Q: How can a nanobody cover a patch of exposed hydrophobic side chains while accommodating the acidic and basic groups around it? That is the problem at this site on a histidine kinase from an Ardenticatenales bacterium.

The target, possibly a single domain of the protein: MTEPHRATILVVEDNADNMFVVIELISRMPSVHFVDGYVTGRELFRMIESRPTLIPELILLDIQIPGEDGYMVLKRIRLEPRLAQTRVVALTANVMPQDIEKARLAGFDGFIGKPISFHRFPEQIDRILQGESVWESR

The starting nanobody: DVQLVESGGGVVQPGGSLRLSCVASGYTFSDVVMGWYRQAPGKEREKVAHIFGSDITDYADSAKGRFTISRDESKNTVYLQMNSLRPEDTAAYYCRAYFLDTEEEYWGQGTLVTVSS

Folding the sequences together gives this model.
């Protein structure tokens, strides 16, 4: 199926405890080379600008970022030519059917509901990295 | 109801060791981030270490290499093993539980650690 692939994943999450769990679960995955977290979309873009050769395979984006509209962050990501192949997956507590459909129409490549599952989350990330469309409320 | 009770604090000389314990009730470990924080007089409370699940851990830079957080699922207890203690480690140490699903946090009453020559 696939050769070993070591991905770069960036995470936008403002809650320190959620960030800790997400980063640590991802960093233990053999398929991941680099993972780092940012508390806002602004900080994410500052990092991307400061490292012009960094091209993440995946951005996990909390739609509910204090002071920022997560859908506007997605739009800004899509305007970056360097990130044209980057998958952007929503990571959010708003898991009603209309929230999921809004994320799909906005152009997210996938959706994972919070709280994340200790046992399922690494598998969900691996499926995304392998090209699968993951749309799961938990 | 969630309750956290710390113990194990005391007075120790520089270079010494202490083990702090936090006995928890009212929840299961699988859904909670447990942690140790400390507060020296006149300073803000700061993270020392976190643990999630059996072995997913994180440490403040000041604690790395000297402190170890661990847990015993059968006793619903979280430990902080503190080695090579320094005077600047003097503080009240607090156990914290953060529930990922409800986003609620709970604190213990604290246990005092004094490192003095």
């Amino acid at each position: 199926m696939t050769e070993p692939h070591r991905a770069t994943i960036l995470v936008v999450e403002d809650n320190a405890d959620n960030m800790f769990v997400v980063i640590e679960l991802i960093s233990r995955m053999p398929s991941v080379h680099f993972v780092d977290g940012y508390v806002t979309g602004r900080e994410l873009f500052r990092m991307i600008e400061s490292r012009p050769t960094l091209i993440p395979e995946l951005i996990l984006l909390d739609i509910q970022i204090p002071g920022e509209d997560g859908y506007m962050v997605l739009k800004r990501i899509r305007l970056e030519p360097r990130l044209a192949q980057t998958r952007v997956v929503a990571l959010t507590a708003n898991v009603m059917p209309q929230d999921i459909e809004k994320a799909r129409l906005a152009g997210f490549d996938g959706f994972i509901g919070k709280p994340i599952s200790f046992h399922r989350f690494p598998e969900q990330i691996d499926r995304i990295l392998q090209g699968e469309s993951v749309w799961e409320s938990r | 109801d969630v309750q956290l009770v710390e113990s194990g604090g005391g007075v120790v000389q520089p270079g010494g060791s202490l083990r702090l314990s936090c006995v928890a009730s009212g929840y299961t470990f699988s859904d909670v981030v447990m942690g140790w924080y400390r507060q020296a007089p006149g300073k803000e409370r700061e993270k020392v270490a976190h643990i999630f699940g059996s072995d997913i851990t994180d440490y403040a830079d000041s604690a790395k290499g000297r402190f170890t957080i661990s847990r015993d699922e059968s006793k619903n207890t979280v430990y902080l093993q503190m080695n090579s203690l320094r005077p600047e480690d003097t503080a009240a140490y607090y156990c914290r539980a953060y529930f990922l699903d409800t986003e609620e946090e709970y604190w213990g009453q604290g246990t005092l650690v004094t490192v003095s020559s």

A: Both shape and charge need weighing. Every structure here is predicted, and every binding outcome is inferred from those structures, not measured. Numbering runs sequentially along each chain rather than by an antibody scheme.

Q: The binder's Phe52, in CDR2, rests against target Phe20, Val21 and Phe118. What does F52Q do?

A: It ranks far lower, so the parent stays. No reliable complex is predicted, perhaps because a polar amide is poorly suited to this hydrophobic patch.

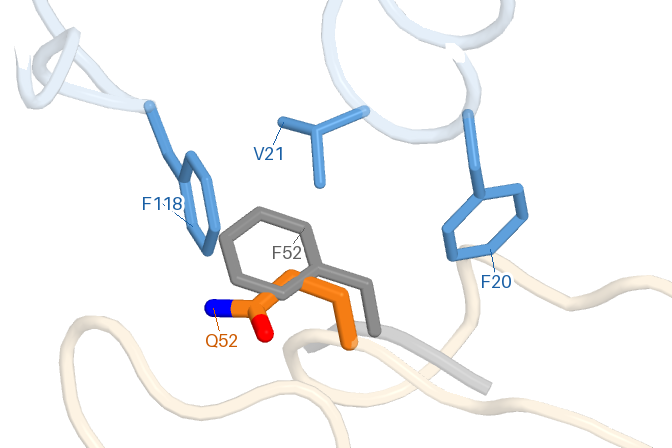
F52Q beside target Phe20, Val21 and Phe118, with the old side chain gray, the new one orange and target residues blue. Each close-up shows one of several predicted models, with close polar atoms joined by dashes; the discussion ignores those that don't recur across predictions.

Q: Ser54, also in CDR2, has no consistent contact with the target. What about S54L?

A: The substitution is predicted to be tolerated, without gain, and is not kept. Leucine finds no steady partner either.

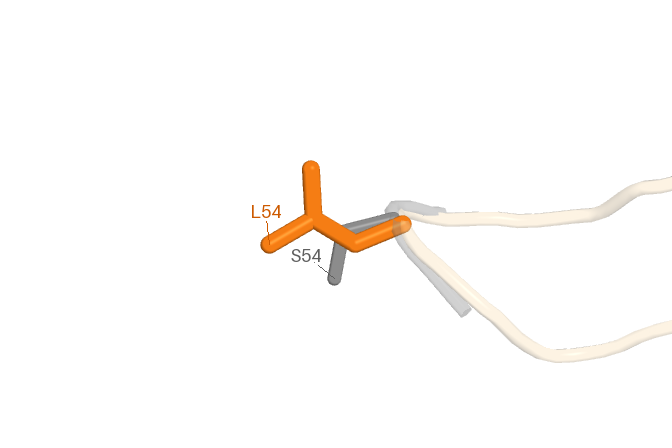
S54L, with no target residue near enough to draw.

Q: In CDR3, Tyr98 hydrogen-bonds to target Asn15 and lies against Asp17. How does Y98H fare?

A: It is predicted to be severely damaging and is dropped. The binding pose becomes uncertain, leaving no contacts to explain why.

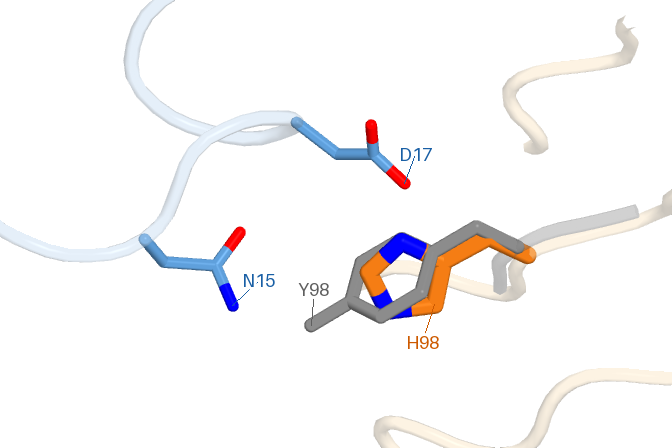
Y98H with target Asn15 and Asp17.

Q: R96P/Y98R/L100M changes that tyrosine along with binder Arg96, which forms a salt bridge to target Asp17, and binder Leu100, which touches target Asn18 and Val21. What happens?

A: This mutant ranks far below the parent and cannot be placed with confidence. Proline cannot make the salt bridge and may distort CDR3, but no single substitution can be blamed.

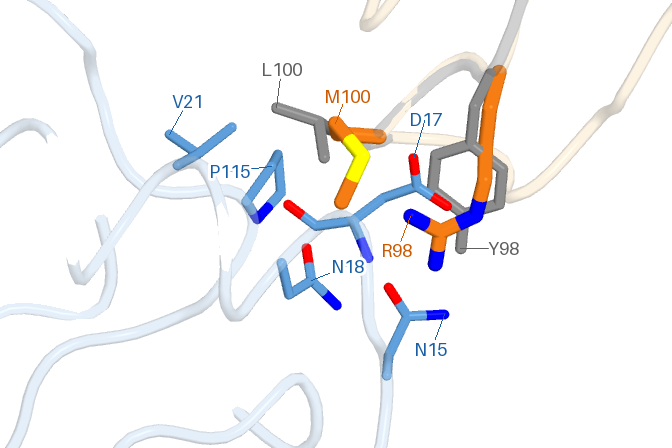
L100M and Y98R laid onto the parent's pose, with target Asn15, Asp17, Asn18, Val21 and Pro115.

Q: Asp55 in CDR2 meets target Arg28 through a salt bridge and a backbone hydrogen bond. And D55W?

A: The ranking is about unchanged, and Asp55 stays. Tryptophan lies against target Arg28 and Phe118, while binder Asp58 comes close to the like-charged target Glu24. The new packing may roughly offset the poorer electrostatics.

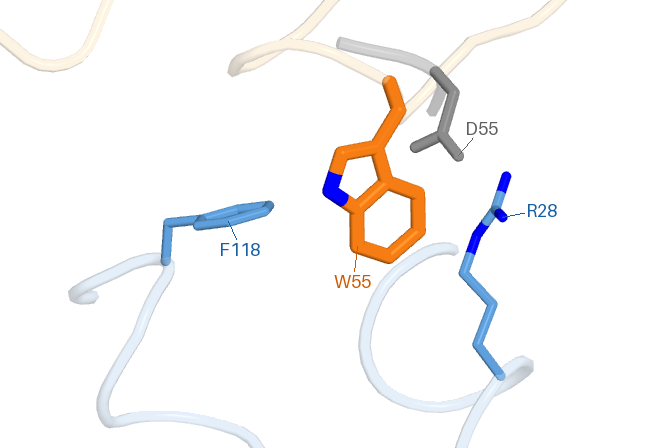
D55W with target Arg28 and Phe118.

Q: What if F52E replaces the ring that touches target Phe20, Val21 and Phe118?

A: That is expected to hurt badly, and the parent stands. No dependable pose emerges, plausibly because burying a carboxylate against nonpolar groups strips its water without compensation.

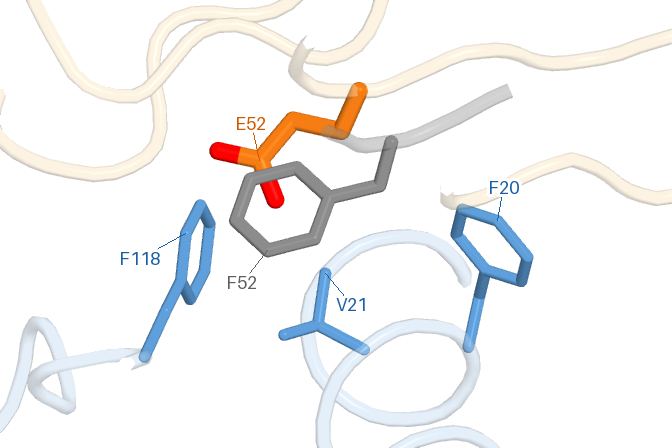
F52E with target Phe20, Val21 and Phe118.

Q: Ile56 in CDR2 contacts target Phe20, Glu24, Leu25, Arg28 and Phe118. What comes of I56L?

A: It ranks higher and becomes the parent. Leucine keeps those contacts except Phe20, and binder Leu100 loses touch with target Val21. The contacts do not explain the gain, though branching farther from the backbone may fit the target helix better.

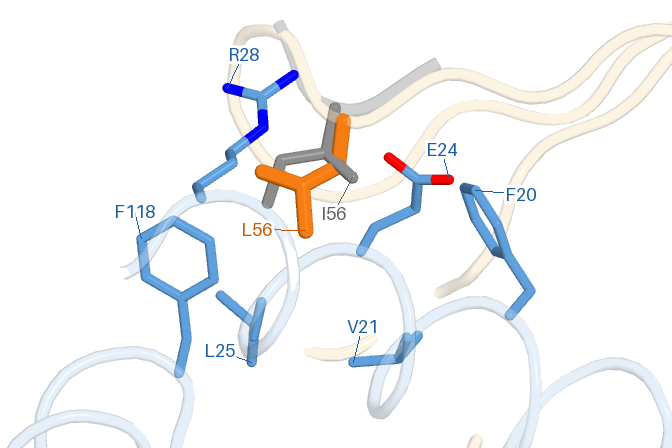
I56L with target Phe20, Val21, Glu24, Leu25, Arg28 and Phe118.

Q: Binder Phe52 still meets target Phe20, Val21 and Phe118. How does F52A compare?

A: Alanine is predicted to be advantageous and is carried forward. It touches target Phe20 and Phe118 but no longer Val21. Taken with the glutamine and glutamate mutants, this suggests a position that prefers nonpolar character but has no need of bulk.

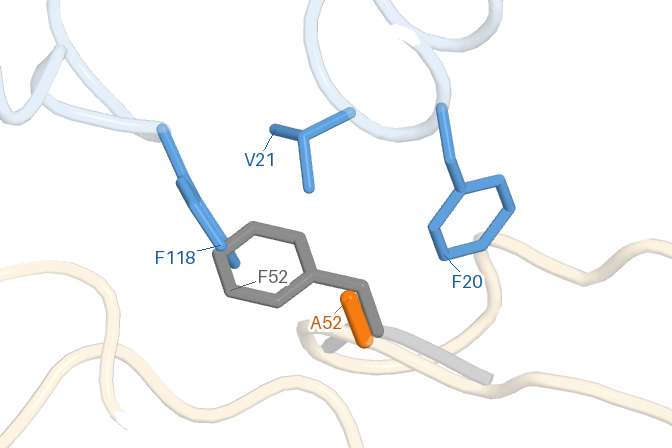
F52A with target Phe20, Val21 and Phe118.

Q: Its neighbor Gly53 only grazes target Phe118. What about G53L?

A: The mutant ranks lower, so glycine remains. Leucine does settle against Phe118, but the loop may need glycine's backbone freedom more than the added contact.

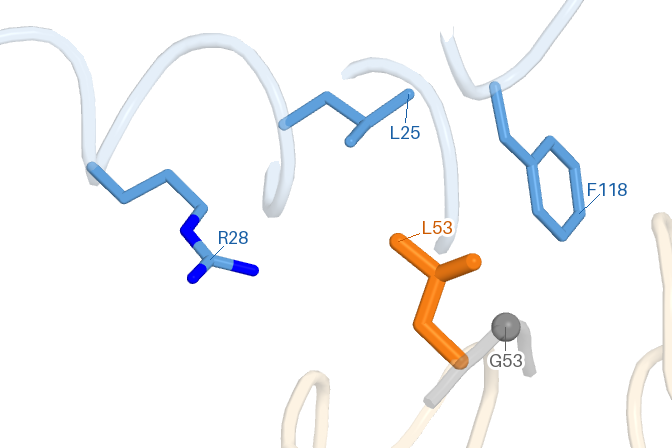
G53L with target Leu25, Arg28 and Phe118.

Q: Met34 in CDR1 has no lasting target contact, while His50 and Asp58 in CDR2 both touch target Phe20. What does M34S/H50N/D58S do?

A: Together they are expected to help, and all join the parent. Asn50 and Ser58 still touch Phe20, and Ser34 has no regular partner. Smaller, uncharged neighbors may suit that ring, but the individual effects cannot be separated.

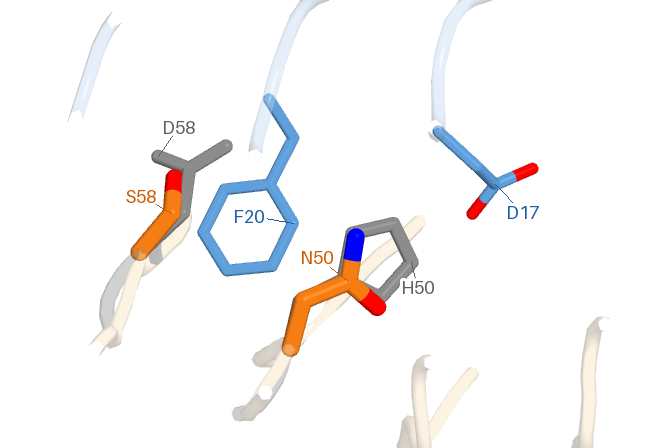
H50N and D58S with target Asp17 and Phe20.

Q: Asp31 in CDR1 forms a salt bridge with target Arg138. And D31R?

A: It is predicted to be damaging and is set aside. Arginine hydrogen-bonds to the backbone of target Pro115 and Ile116 and leans on Pro115. Apparently that does not repay swapping a salt bridge for a positive charge near Arg138.

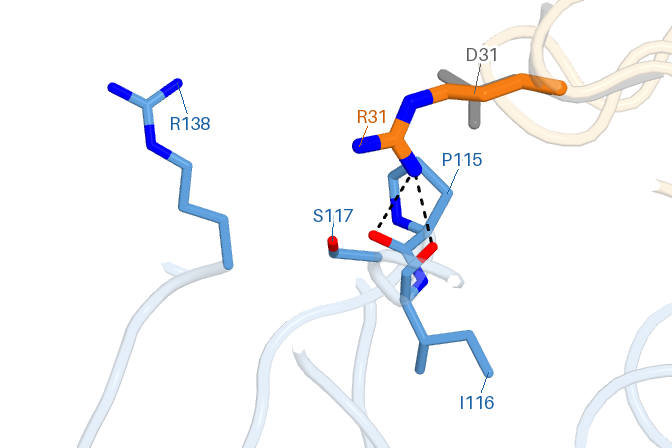
D31R with target Pro115, Ile116, Ser117 and Arg138.

Q: Binder Ser34 has no steady partner, Ala52 touches target Phe20 and Phe118, and binder Leu56 now touches target Glu24, Leu25 and Arg28. What happens when S34M/A52F/L56I restores their starting residues?

A: The mutant ranks much lower and is not kept. Phe52 adds target Val21, Ile56 trades target Leu25 for Phe20 and Phe118, and Met34 remains unengaged. Binder Leu100 loses target Phe118. Extra bulk in CDR2 may hinder CDR3's approach, though no one reversion is isolated.

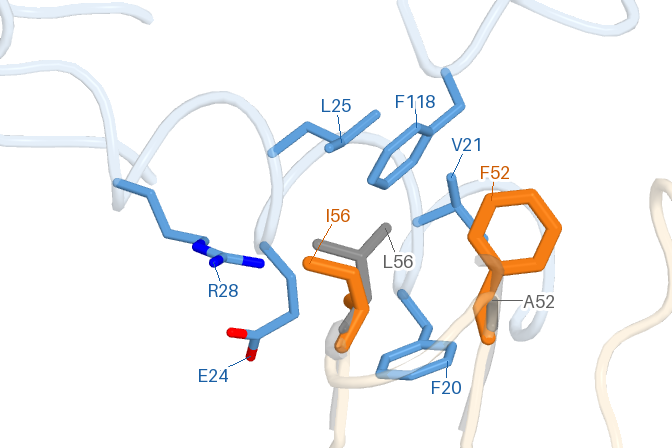
L56I and A52F with target Phe20, Val21, Glu24, Leu25, Arg28 and Phe118.

Q: Take that same Leu56, against target Glu24, Leu25 and Arg28. How does L56Q fare?

A: It is expected to hurt greatly, so leucine stays. Glutamine retains Glu24 and Leu25 but loses Arg28, while binder Leu100 picks up target Val21. An amide probably matches Leu25 and the aliphatic stems of its charged neighbors less well.

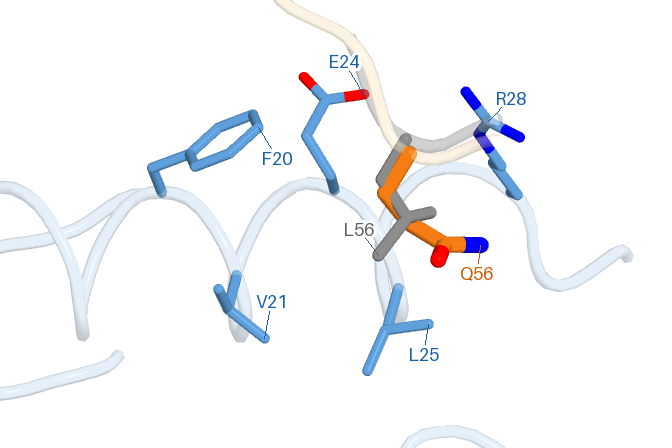
L56Q with target Phe20, Val21, Glu24, Leu25 and Arg28.

Q: In the parent, Leu100 sits against target Asp17, Asn18 and Phe118. What about L100D?

A: The prediction is strongly damaging, and the parent is retained. Aspartate gives up those contacts and touches target Pro115 instead. Lost hydrophobic packing and repulsion from Asp17 are both plausible causes. Binder Asp31 also comes to touch target Phe118.

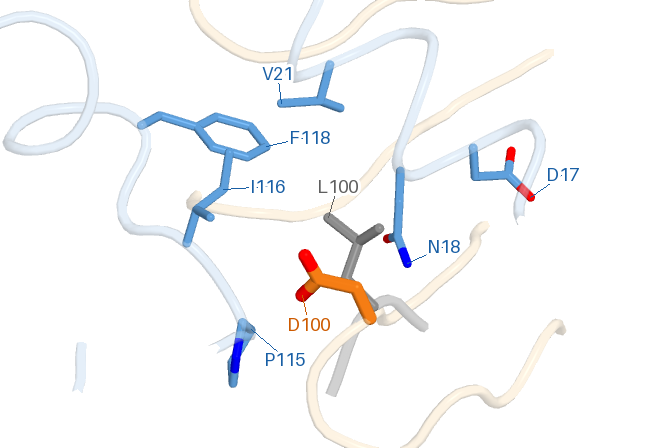
L100D with target Asp17, Asn18, Val21, Pro115, Ile116 and Phe118.

Q: Binder Tyr98 lies against target Asn15 and Asp17, still hydrogen-bonded to Asn15. What does Y98G do?

A: It ranks higher and is kept. Glycine merely brushes Asp17, but binder Leu100 gains a backbone hydrogen bond to target Asn18 and contact with Val21, and binder Leu56 regains target Phe118. Removing the ring may let CDR3 settle closer, which histidine might not allow, although Y98H arose in a different parent.

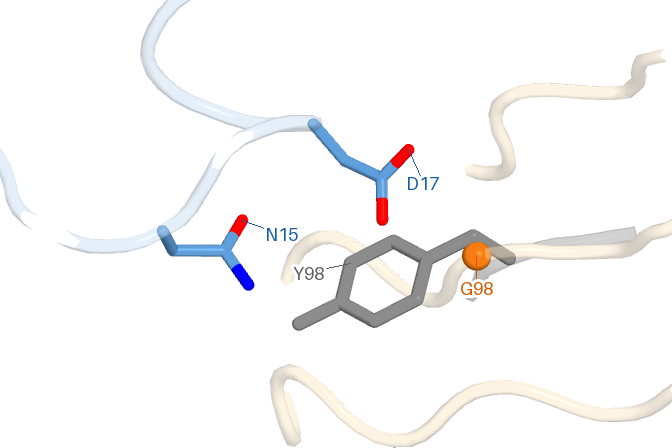
Y98G with target Asn15 and Asp17.

Q: Which design ranks highest overall?

A: The one carrying M34S/H50N/F52A/I56L/D58S/Y98G. It ranks far higher than the start, and its interface is predicted with confidence.

Its sequence: DVQLVESGGGVVQPGGSLRLSCVASGYTFSDVVSGWYRQAPGKEREKVANIAGSDLTSYADSAKGRFTISRDESKNTVYLQMNSLRPEDTAAYYCRAGFLDTEEEYWGQGTLVTVSS

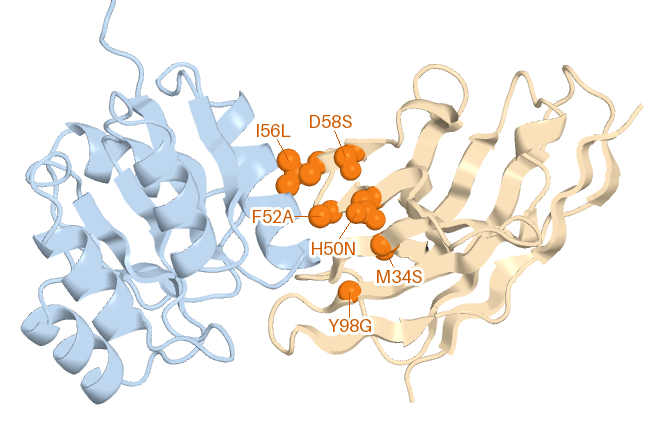
The final complex, with the target pale blue, the binder pale orange and side chains that differ from the start as orange spheres.

Q: So what does this target want from a binder?

A: The predictions favor modest nonpolar side chains over the target's Phe20, Val21, Leu25 and Phe118. Leucines at binder positions 56 and 100 carry much of this interface, alongside alanine at 52. Binder Val33, Asn50 and Ser58 surround target Phe20, though none is assessed alone. Glycine is favored at 53 and 98, possibly because it lets the loops settle.

Around that core, the favored design pairs opposite charges: binder Asp31 with target Arg138, binder Arg96 with target Asp17, and binder Asp55, where tryptophan is also tolerated, with target Arg28. Binder Glu103 pairs with target Lys114 but lies near the target's acidic Glu13, Asp14 and Asp62, so its net value is unclear.

The predictions disfavor polar or charged replacements at 52, 56 and 100, arginine at 31, leucine at 53 and histidine at 98. They also favor fit over size, since a larger side chain can add contacts while the design ranks lower.